Mutating a nanobody against an anti-sigma factor antagonist

The starting design was a 126-residue nanobody, modelled with its CDR3 loop lying along a strand near the N-terminus of its target, the anti-sigma factor antagonist of Actinokineospora auranticolor. All structures and outcomes here are computed predictions, not measurements.

Target: MTNPLTITTGFGVHGDLIQAEGEIDLATAGELRDALDAVFATDHSSATVVVDLTGVTFMDSAGLSVLLRAAKRAKATGRQLTVAAIPAGPVRRVLDLSGLGTIFPVVDEPGTAPL

Starting design: QVQLQESGGGLVAAGGSLRLSCAASGNTSRIQYTGWYRQAPGKERELVASINSDDKTNYADSVKGRFTISRDNAKNTVYLAMASLKPEDTAVYYCAASNFMDIKGRALPMSRYQYWGQGTQVTVSS

Modelled complex:
């Protein structure tokens, strides 16, 4: 059985960075949820958490629910969630149709080059 | 920028031991994941062992029980202790690193490594 979603974590210019590649749907969304829950549960000092979805080729309402949950967690802990998605890409279209860009910033790239 | 330098390779008799070192220099504070790869003549480069910043490790099946990967953060160095060496372990061994790690502790695909060393030859004689 092959898991089509790969999630990595590290640090970008703005703080914690979570990168996802593959497809986010009912079968895989829990992995993204668990990664975000872990970032918000740890005592990282980052005020901003960036979720880089530029490598995601498909996302449905299960993925939207995960992002909304993460945005609520960020607000509750005094942090900012930012989502990166390719302009006109599959994630960006879903975010635009859902209106979630009014809940958290959506940017074209994760905003970091190695220093 | 990060530079990786391997050392500790050489010629060893079958059944012997070696310890490889991967020393990182430059902007090393963001390294989250380091792996050892090897490439034998005529073969593709393959993962041998990896370690992330949470000390989660991965080993190729062919080396489990014989090789141990470890990390010394004070020296910015990752080690590969190789025991019970076999002629089939003969290869160029490469150190590689990434500023990111898989959240489940899984091995990263080779395309996700950002930094590579130049390699060190290990030759195991029969």
């Amino acid at each position: 059985m092959t898991n089509p979603l790969t999630i990595t974590t590290g640090f970008g210019v703005h703080g914690d960075l979570i990168q996802a590649e593959g497809e986010i749907d009912l079968a895989t969304a829990g992995e993204l949820r668990d990664a975000l829950d872990a970032v918000f549960a740890t005592d990282h000092s980052s005020a901003t958490v960036v979720v880089d979805l530029t490598g995601v080729t498909f996302m449905d309402s299960a993925g939207l629910s995960v992002l909304l949950r993460a945005a609520k967690r960020a607000k509750a802990t005094g942090r900012q969630l930012t989502v990166a998605a390719i302009p006109a890409g599959p994630v960006r279209r879903v975010l635009d149709l859902s209106g979630l860009g009014t809940i958290f910033p959506v940017v074209d790239e994760p905003g970091t080059a190695p220093l | 920028q990060v530079q990786l330098q391997e050392s500790g390779g050489g010629l060893v008799a079958a059944g012997g031991s070696l310890r490889l070192s991967c020393a990182a220099s430059g902007n090393t504070s963001r390294i989250q994941y380091t792996g050892w790869y090897r490439q034998a003549p005529g073969k593709e480069r393959e993962l041998v062992a990896s370690i992330n910043s949470d000390d989660k490790t991965n080993y190729a099946d062919s080396v489990k029980g014989r090789f141990t990967i470890s990390r010394d953060n004070a020296k910015n160095t990752v080690y590969l202790a190789m025991a019970s060496l076999k002629p089939e372990d003969t290869a160029v061994y490469y150190c590689a690193a990434s500023n990111f790690m898989d959240i489940k502790g899984r091995a990263l695909p080779m395309s996700r490594y950002q930094y590579w060393g130049q390699g060190t030859q290990v030759t195991v004689s029969s």

Numbering runs sequentially along each chain, not by an antibody scheme. The binder's Met101 and Ile103 paired backbone to backbone with target Thr9 and Ile7, as neighbouring strands do. Beside them, binder Phe100 rested on the target's surface, while Arg106 and Arg112 formed salt bridges to target Glu31 and Glu21, respectively. All mutations were in the binder.

Trial 1 combined Gln32Arg and Arg112Lys. Gln32, in CDR1, had grazed target Thr9, Gly10 and Phe11, while Arg112 had hydrogen-bonded to target Thr8 and Gln19 besides bridging to Glu21. The pair was predicted to be helpful and was kept. Arg32 packed against target Gly10 and Phe11, and Lys112 retained the Gln19 and Glu21 contacts. Closer CDR1 packing may have helped, but neither mutation was tested alone.

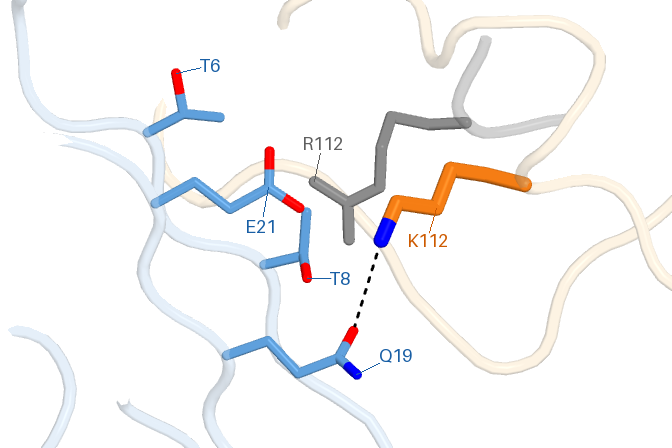
Arg112Lys, with the old side chain in gray, the new in orange, and target Thr8, Gln19 and Glu21 in blue. Only one of the repeated predictions is pictured each time, with dashes for its possible hydrogen bonds; the text follows the consensus of the predictions, so the two can differ.

Trial 2 made Phe100Leu, replacing a ring that lay against target Thr9, Gly10, Phe11 and Leu17. By the model, this design was far more likely to bind, and it became the best so far. Leu100 kept those contacts except Phe11, which binder Asn99 now engaged through packing and a backbone hydrogen bond. Lys112 gained packing against target Thr8, although contacts with the target helix at Glu31 and Ala35 disappeared. The smaller side chain probably let the loop settle and extend its strand pairing.

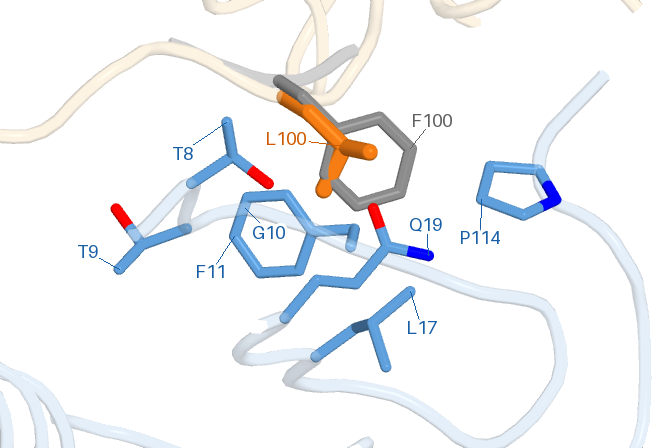
Phe100Leu beside target Thr9, Gly10, Phe11 and Leu17.

Trial 3 tested Arg106Lys at a residue that by now only brushed target Leu5, Thr6 and Ile7. It was predicted to be harmless but was not kept. Lys106 found no lasting contact, suggesting that the arginine's light touch contributed little.

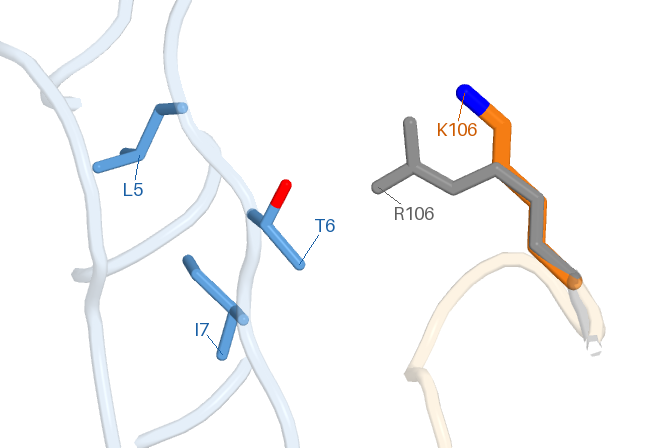
Arg106Lys near target Leu5, Thr6 and Ile7.

In trial 4, Ser111Gly removed a side chain with no stable target partner. Binding was about as likely as before, by the model, and serine stayed. Glycine made no regular contact either, so there was presumably little to lose.

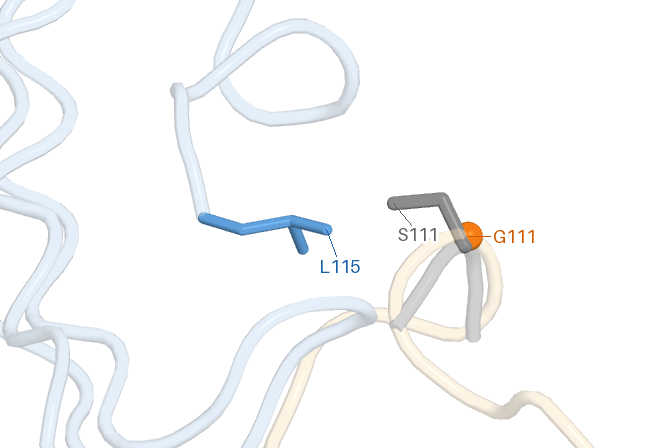
Ser111Gly shown with target Leu115.

Trial 5 paired Arg30Lys in CDR1 with Tyr113His in CDR3. Arg30 had leaned on target Phe11, while Tyr113 had no consistent contact. The mutations were predicted to be harmless and were set aside. Lys30 still met Phe11, plausibly because both basic side chains offer a ring a long hydrocarbon stem, and His113 remained unengaged.

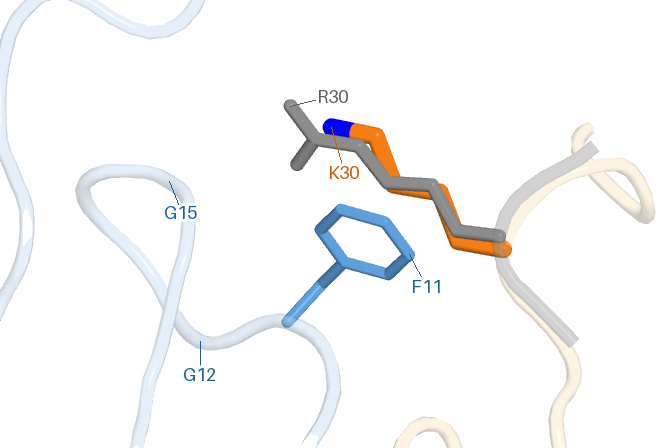
Arg30Lys beside target Phe11, Gly12 and Gly15.

Trial 6 introduced Arg32Tyr, Leu100His and Ile103Tyr. Arg32 had touched target Phe11; Leu100 had covered target Thr9, Gly10 and Leu17; and Ile103 had packed against target Ile7 and Thr9. The set was predicted to be very harmful and was dropped. The model could not place this binder reliably, so no new contacts could be read. Three added rings may have crowded the interface.

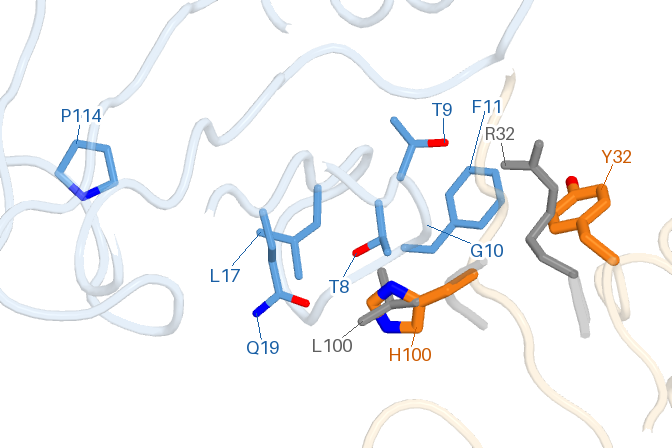
Leu100His and Arg32Tyr with target Thr9, Gly10, Phe11 and Leu17.

Trial 7 repeated Arg106Lys alongside Leu108Gly. Both old residues had only skimmed the target strand, Leu108 at Thr8. The variant was far less likely to bind, by the model, and was discarded. Neither replacement held a contact, and Lys112 lost its packing against target Thr8. Since Arg106Lys alone had been tolerated, suspicion fell on Leu108Gly, whose flexible glycine may have loosened the loop.

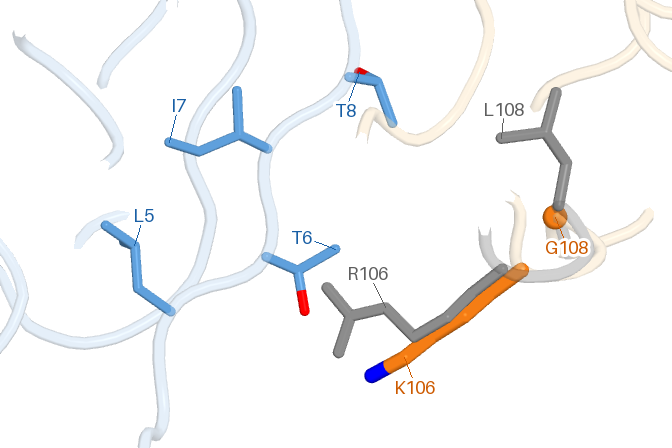
Arg106Lys and Leu108Gly near target Leu5 through Thr8.

Trial 8 brought together Arg30His, Leu100Gly and Asp102Tyr. Arg30 had rested on target Phe11, Leu100 had covered the patch around target Gly10, and Asp102 had grazed target Thr6, Ile7 and Thr8. Predicted to be very harmful, these mutations were not retained. No dependable pose emerged. Removing the leucine's packing was a plausible cause, but the other changes could have contributed.

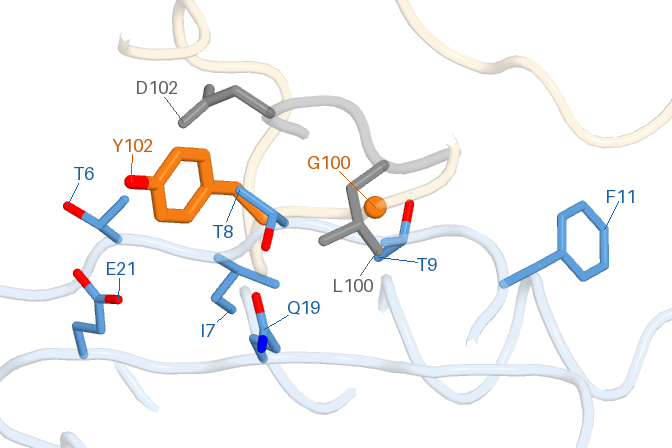
Leu100Gly and Asp102Tyr, overlaid on the earlier design's pose, with target Thr6 through Thr9 and Phe11.

Trial 9 made Asn99Phe and Ile103Thr, at residues paired with the backbones of target Phe11 and Ile7. The model rated binding about equally likely, so the best design so far stood. Both backbone bonds survived, and Phe99 still packed against target Phe11. Thr103 lost packing against target Thr9 but added a hydrogen bond to the Ile7 backbone. The tolerance probably reflected main-chain pairing, which many side chains can support.

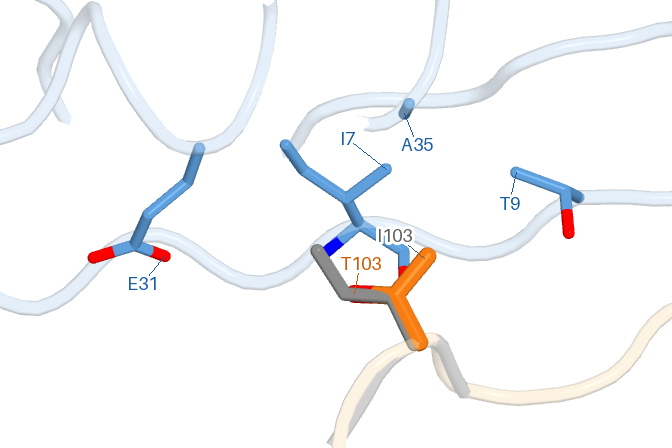
Ile103Thr with target Ile7, Thr9, Glu31 and Ala35.

Trial 10 combined Met101Glu, Ile103Val and Ser111Arg. Met101 and Ile103 had paired with target Thr9 and Ile7, while Ser111 had no regular partner. The combination was predicted to be helpful and was carried forward. Glu101 and Val103 preserved their predecessors' contacts, Arg111 formed a salt bridge with target Glu21, and Lys112 gained a hydrogen bond to target Thr8. The added charge pairing was one possible reason, though no mutation could be credited individually.

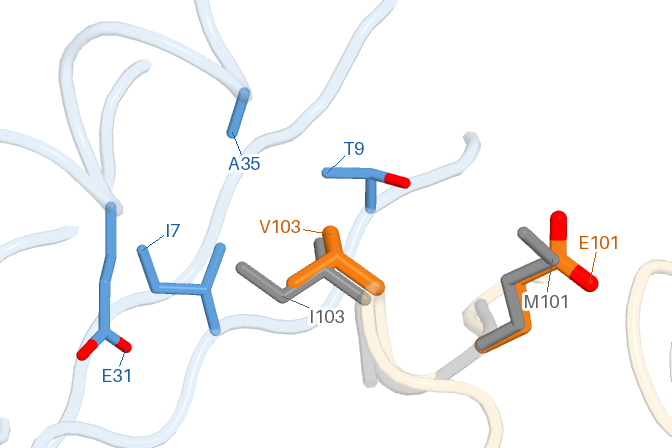
Ile103Val and Met101Glu beside target Ile7 and Thr9.

Trial 11 tested Asn99Thr, Leu100Met and Arg111Lys, where the old residues had met target Phe11, the Gly10 patch and Glu21, respectively. Together they were predicted to be harmless, and none was adopted. Thr99 added a hydrogen bond to the backbone of target Phe11, and Met100 spread onto target Thr8, Phe11 and Gln19. Position 111 lost its salt bridge, and Lys112 its bond to target Thr8. Gains may have offset losses, or those polar contacts may have mattered little.

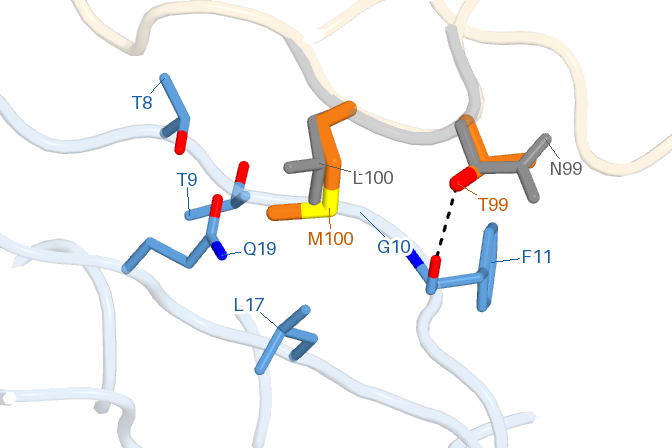
Leu100Met and Asn99Thr with target Thr8 through Phe11, Leu17 and Gln19.

In trial 12 the mutations were Leu100Ile, Val103Arg and Arg111Leu. Leu100 had reached target Leu17, Val103 had nestled against target Ile7 and Thr9, and Arg111 had bridged to target Glu21. Binding became far less likely, by the model, and the variant was dropped. Ile100 missed Leu17, Arg103 left Thr9 and reached target Asp34 and Ala35, and Leu111 held no contact. Lys112 also let go of target Thr8. Altered packing and lost charge pairing may both have played a part.

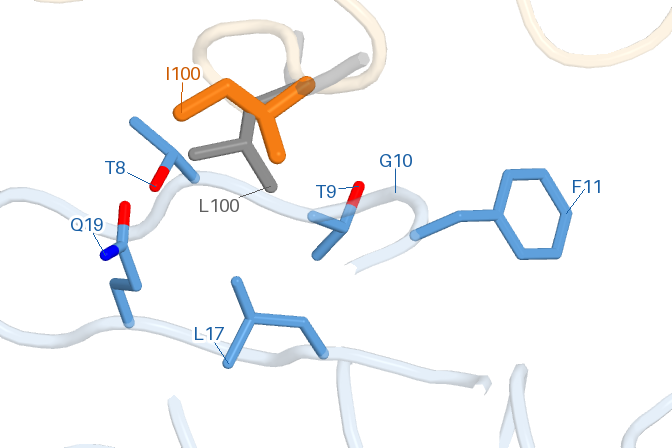
Leu100Ile beside target Thr8, Thr9, Gly10 and Leu17.

Trial 13 made Leu100Met, Glu101Met and Asp102Thr, in a stretch that had covered target Gly10, paired with Thr9 and skimmed Thr6 through Thr8. The set was predicted to be very harmful and was rejected. Met100 packed broadly, Met101 kept the backbone bond, Thr102 touched only lightly, and Arg106 bridged to target Glu31. However, Asn99 and Val103 lost packing against target Phe11 and Thr9, and Lys112 its bond to target Thr8. Removing two neighbouring negative charges may have shifted the loop.

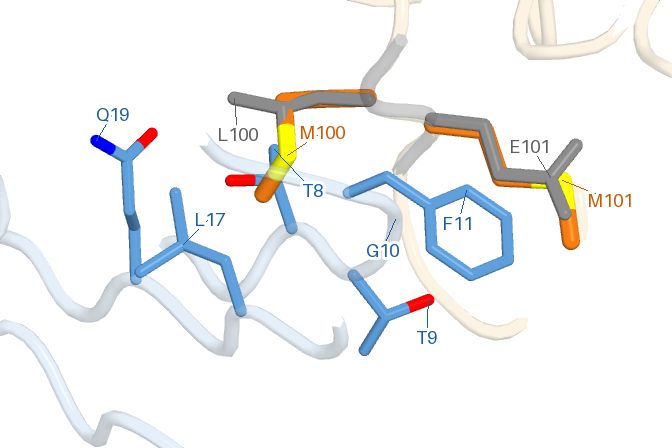
Leu100Met and Glu101Met with target Thr8 through Phe11, Leu17 and Gln19.

Trial 14 paired Arg32Phe with Val103Ser, replacing side chains that lay on target Phe11 and on target Ile7 and Thr9, respectively. The model made this variant far less likely to bind, and it was not kept. Phe32 met target Gly10 and Phe11, while Asn99 stopped packing against Phe11. Ser103 traded packing against target Thr9 for another bond to the Ile7 backbone. Threonine had made that trade harmlessly in trial 9, so it seemed an incomplete explanation.

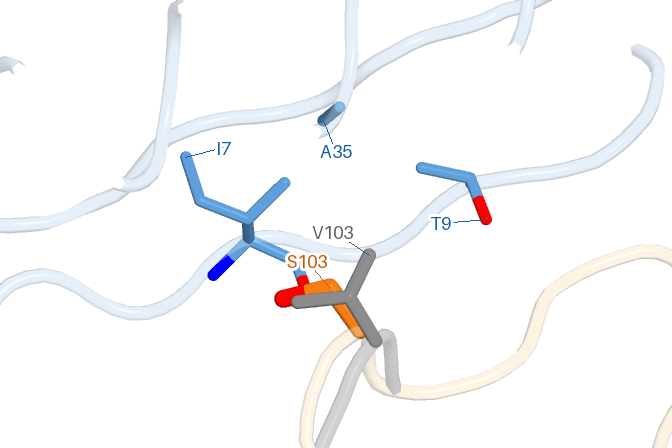
Val103Ser near target Ile7, Thr9 and Ala35.

Trial 15 introduced Arg106Phe and Lys112Gln. Arg106 had brushed the target strand, whereas Lys112 had engaged target Thr8, Gln19 and Glu21. The pair was predicted to be very harmful and was discarded. Phe106 had no persistent partner, and Gln112 kept only the Gln19 hydrogen bond. A neutral amide cannot form a salt bridge, making position 112 the likelier cause.

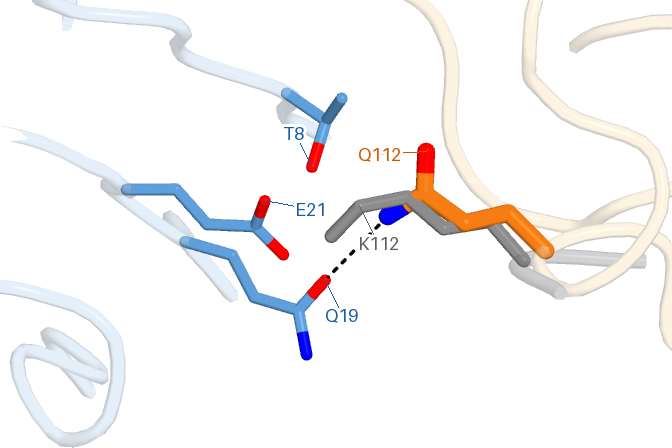
Lys112Gln with target Thr8, Gln19 and Glu21.

Trial 16 made Asp102Ile and Arg106Gln, both at residues in glancing contact with the target strand. They were predicted to be harmless, leaving the best design so far unchanged. Ile102 packed against target Thr6, and Gln106 was unengaged. Leu100 exchanged target Thr9 and Leu17 for Thr8, to which Lys112 lost its hydrogen bond. The contacts did not clearly explain why this rearrangement cost so little.

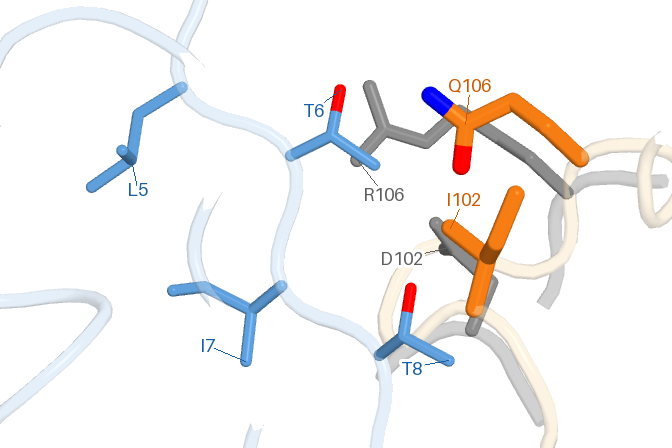
Asp102Ile and Arg106Gln near target Leu5 through Thr8.

Trial 17 combined Arg30Ser and Lys112Ser, shortening side chains that had reached target Phe11 and target Thr8, Gln19 and Glu21, respectively. By the model, binding was far less likely, and the mutations were dropped. Ser30 only grazed Phe11, binder Asn99 lost its packing there, and Ser112 held no contact. Serine was probably too short at one or both positions.

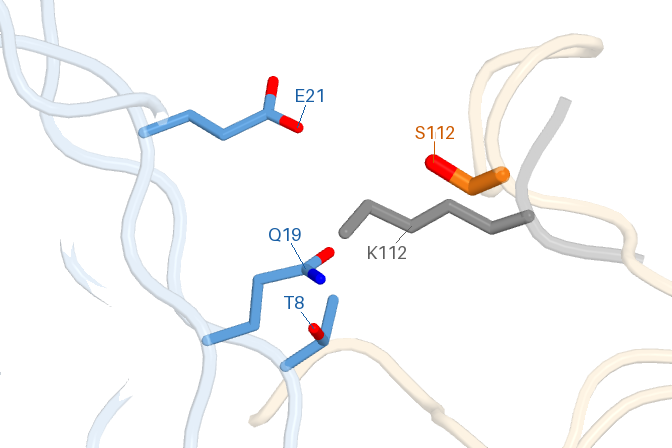
Lys112Ser with target Thr8, Gln19 and Glu21.

The overall best design came from trial 10 and carried Gln32Arg, Phe100Leu, Met101Glu, Ile103Val, Ser111Arg and Arg112Lys. By the model, it was far more likely to bind than the start, with a confidently predicted interface that also included a salt bridge from binder Lys104 to target Glu31.

Final design: QVQLQESGGGLVAAGGSLRLSCAASGNTSRIRYTGWYRQAPGKERELVASINSDDKTNYADSVKGRFTISRDNAKNTVYLAMASLKPEDTAVYYCAASNLEDVKGRALPMRKYQYWGQGTQVTVSS

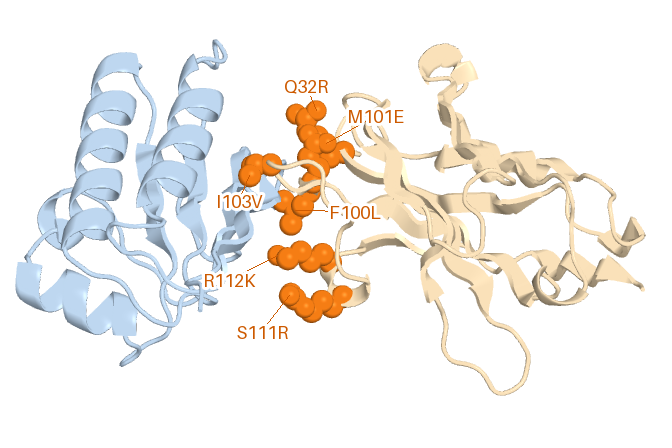
The final complex, with the target pale blue, the binder pale orange and side chains that differ from the start as orange spheres.

For this target, the predictions favored a CDR3 whose positions 99, 101 and 103 paired with the backbones of target Phe11, Thr9 and Ile7. Pairing alone was not enough, since it persisted in several poor variants. The clearest side-chain preference was leucine over phenylalanine at binder position 100, with methionine tolerated in one combination. Position 103 accepted the beta-branched valine, isoleucine and threonine. On either side, the predictions favored long basic side chains, at 30 and 32 against target Phe11, and at 112 and perhaps 111 facing target Glu21. Positions 99, 102, 106 and 113 allowed some variation.

The predictions argued against a neutral residue at 112, glycine at 108, glycine, histidine or isoleucine at 100, and tyrosine, arginine or serine at 103. These warnings came from combined mutations, so each is a lead rather than a rule.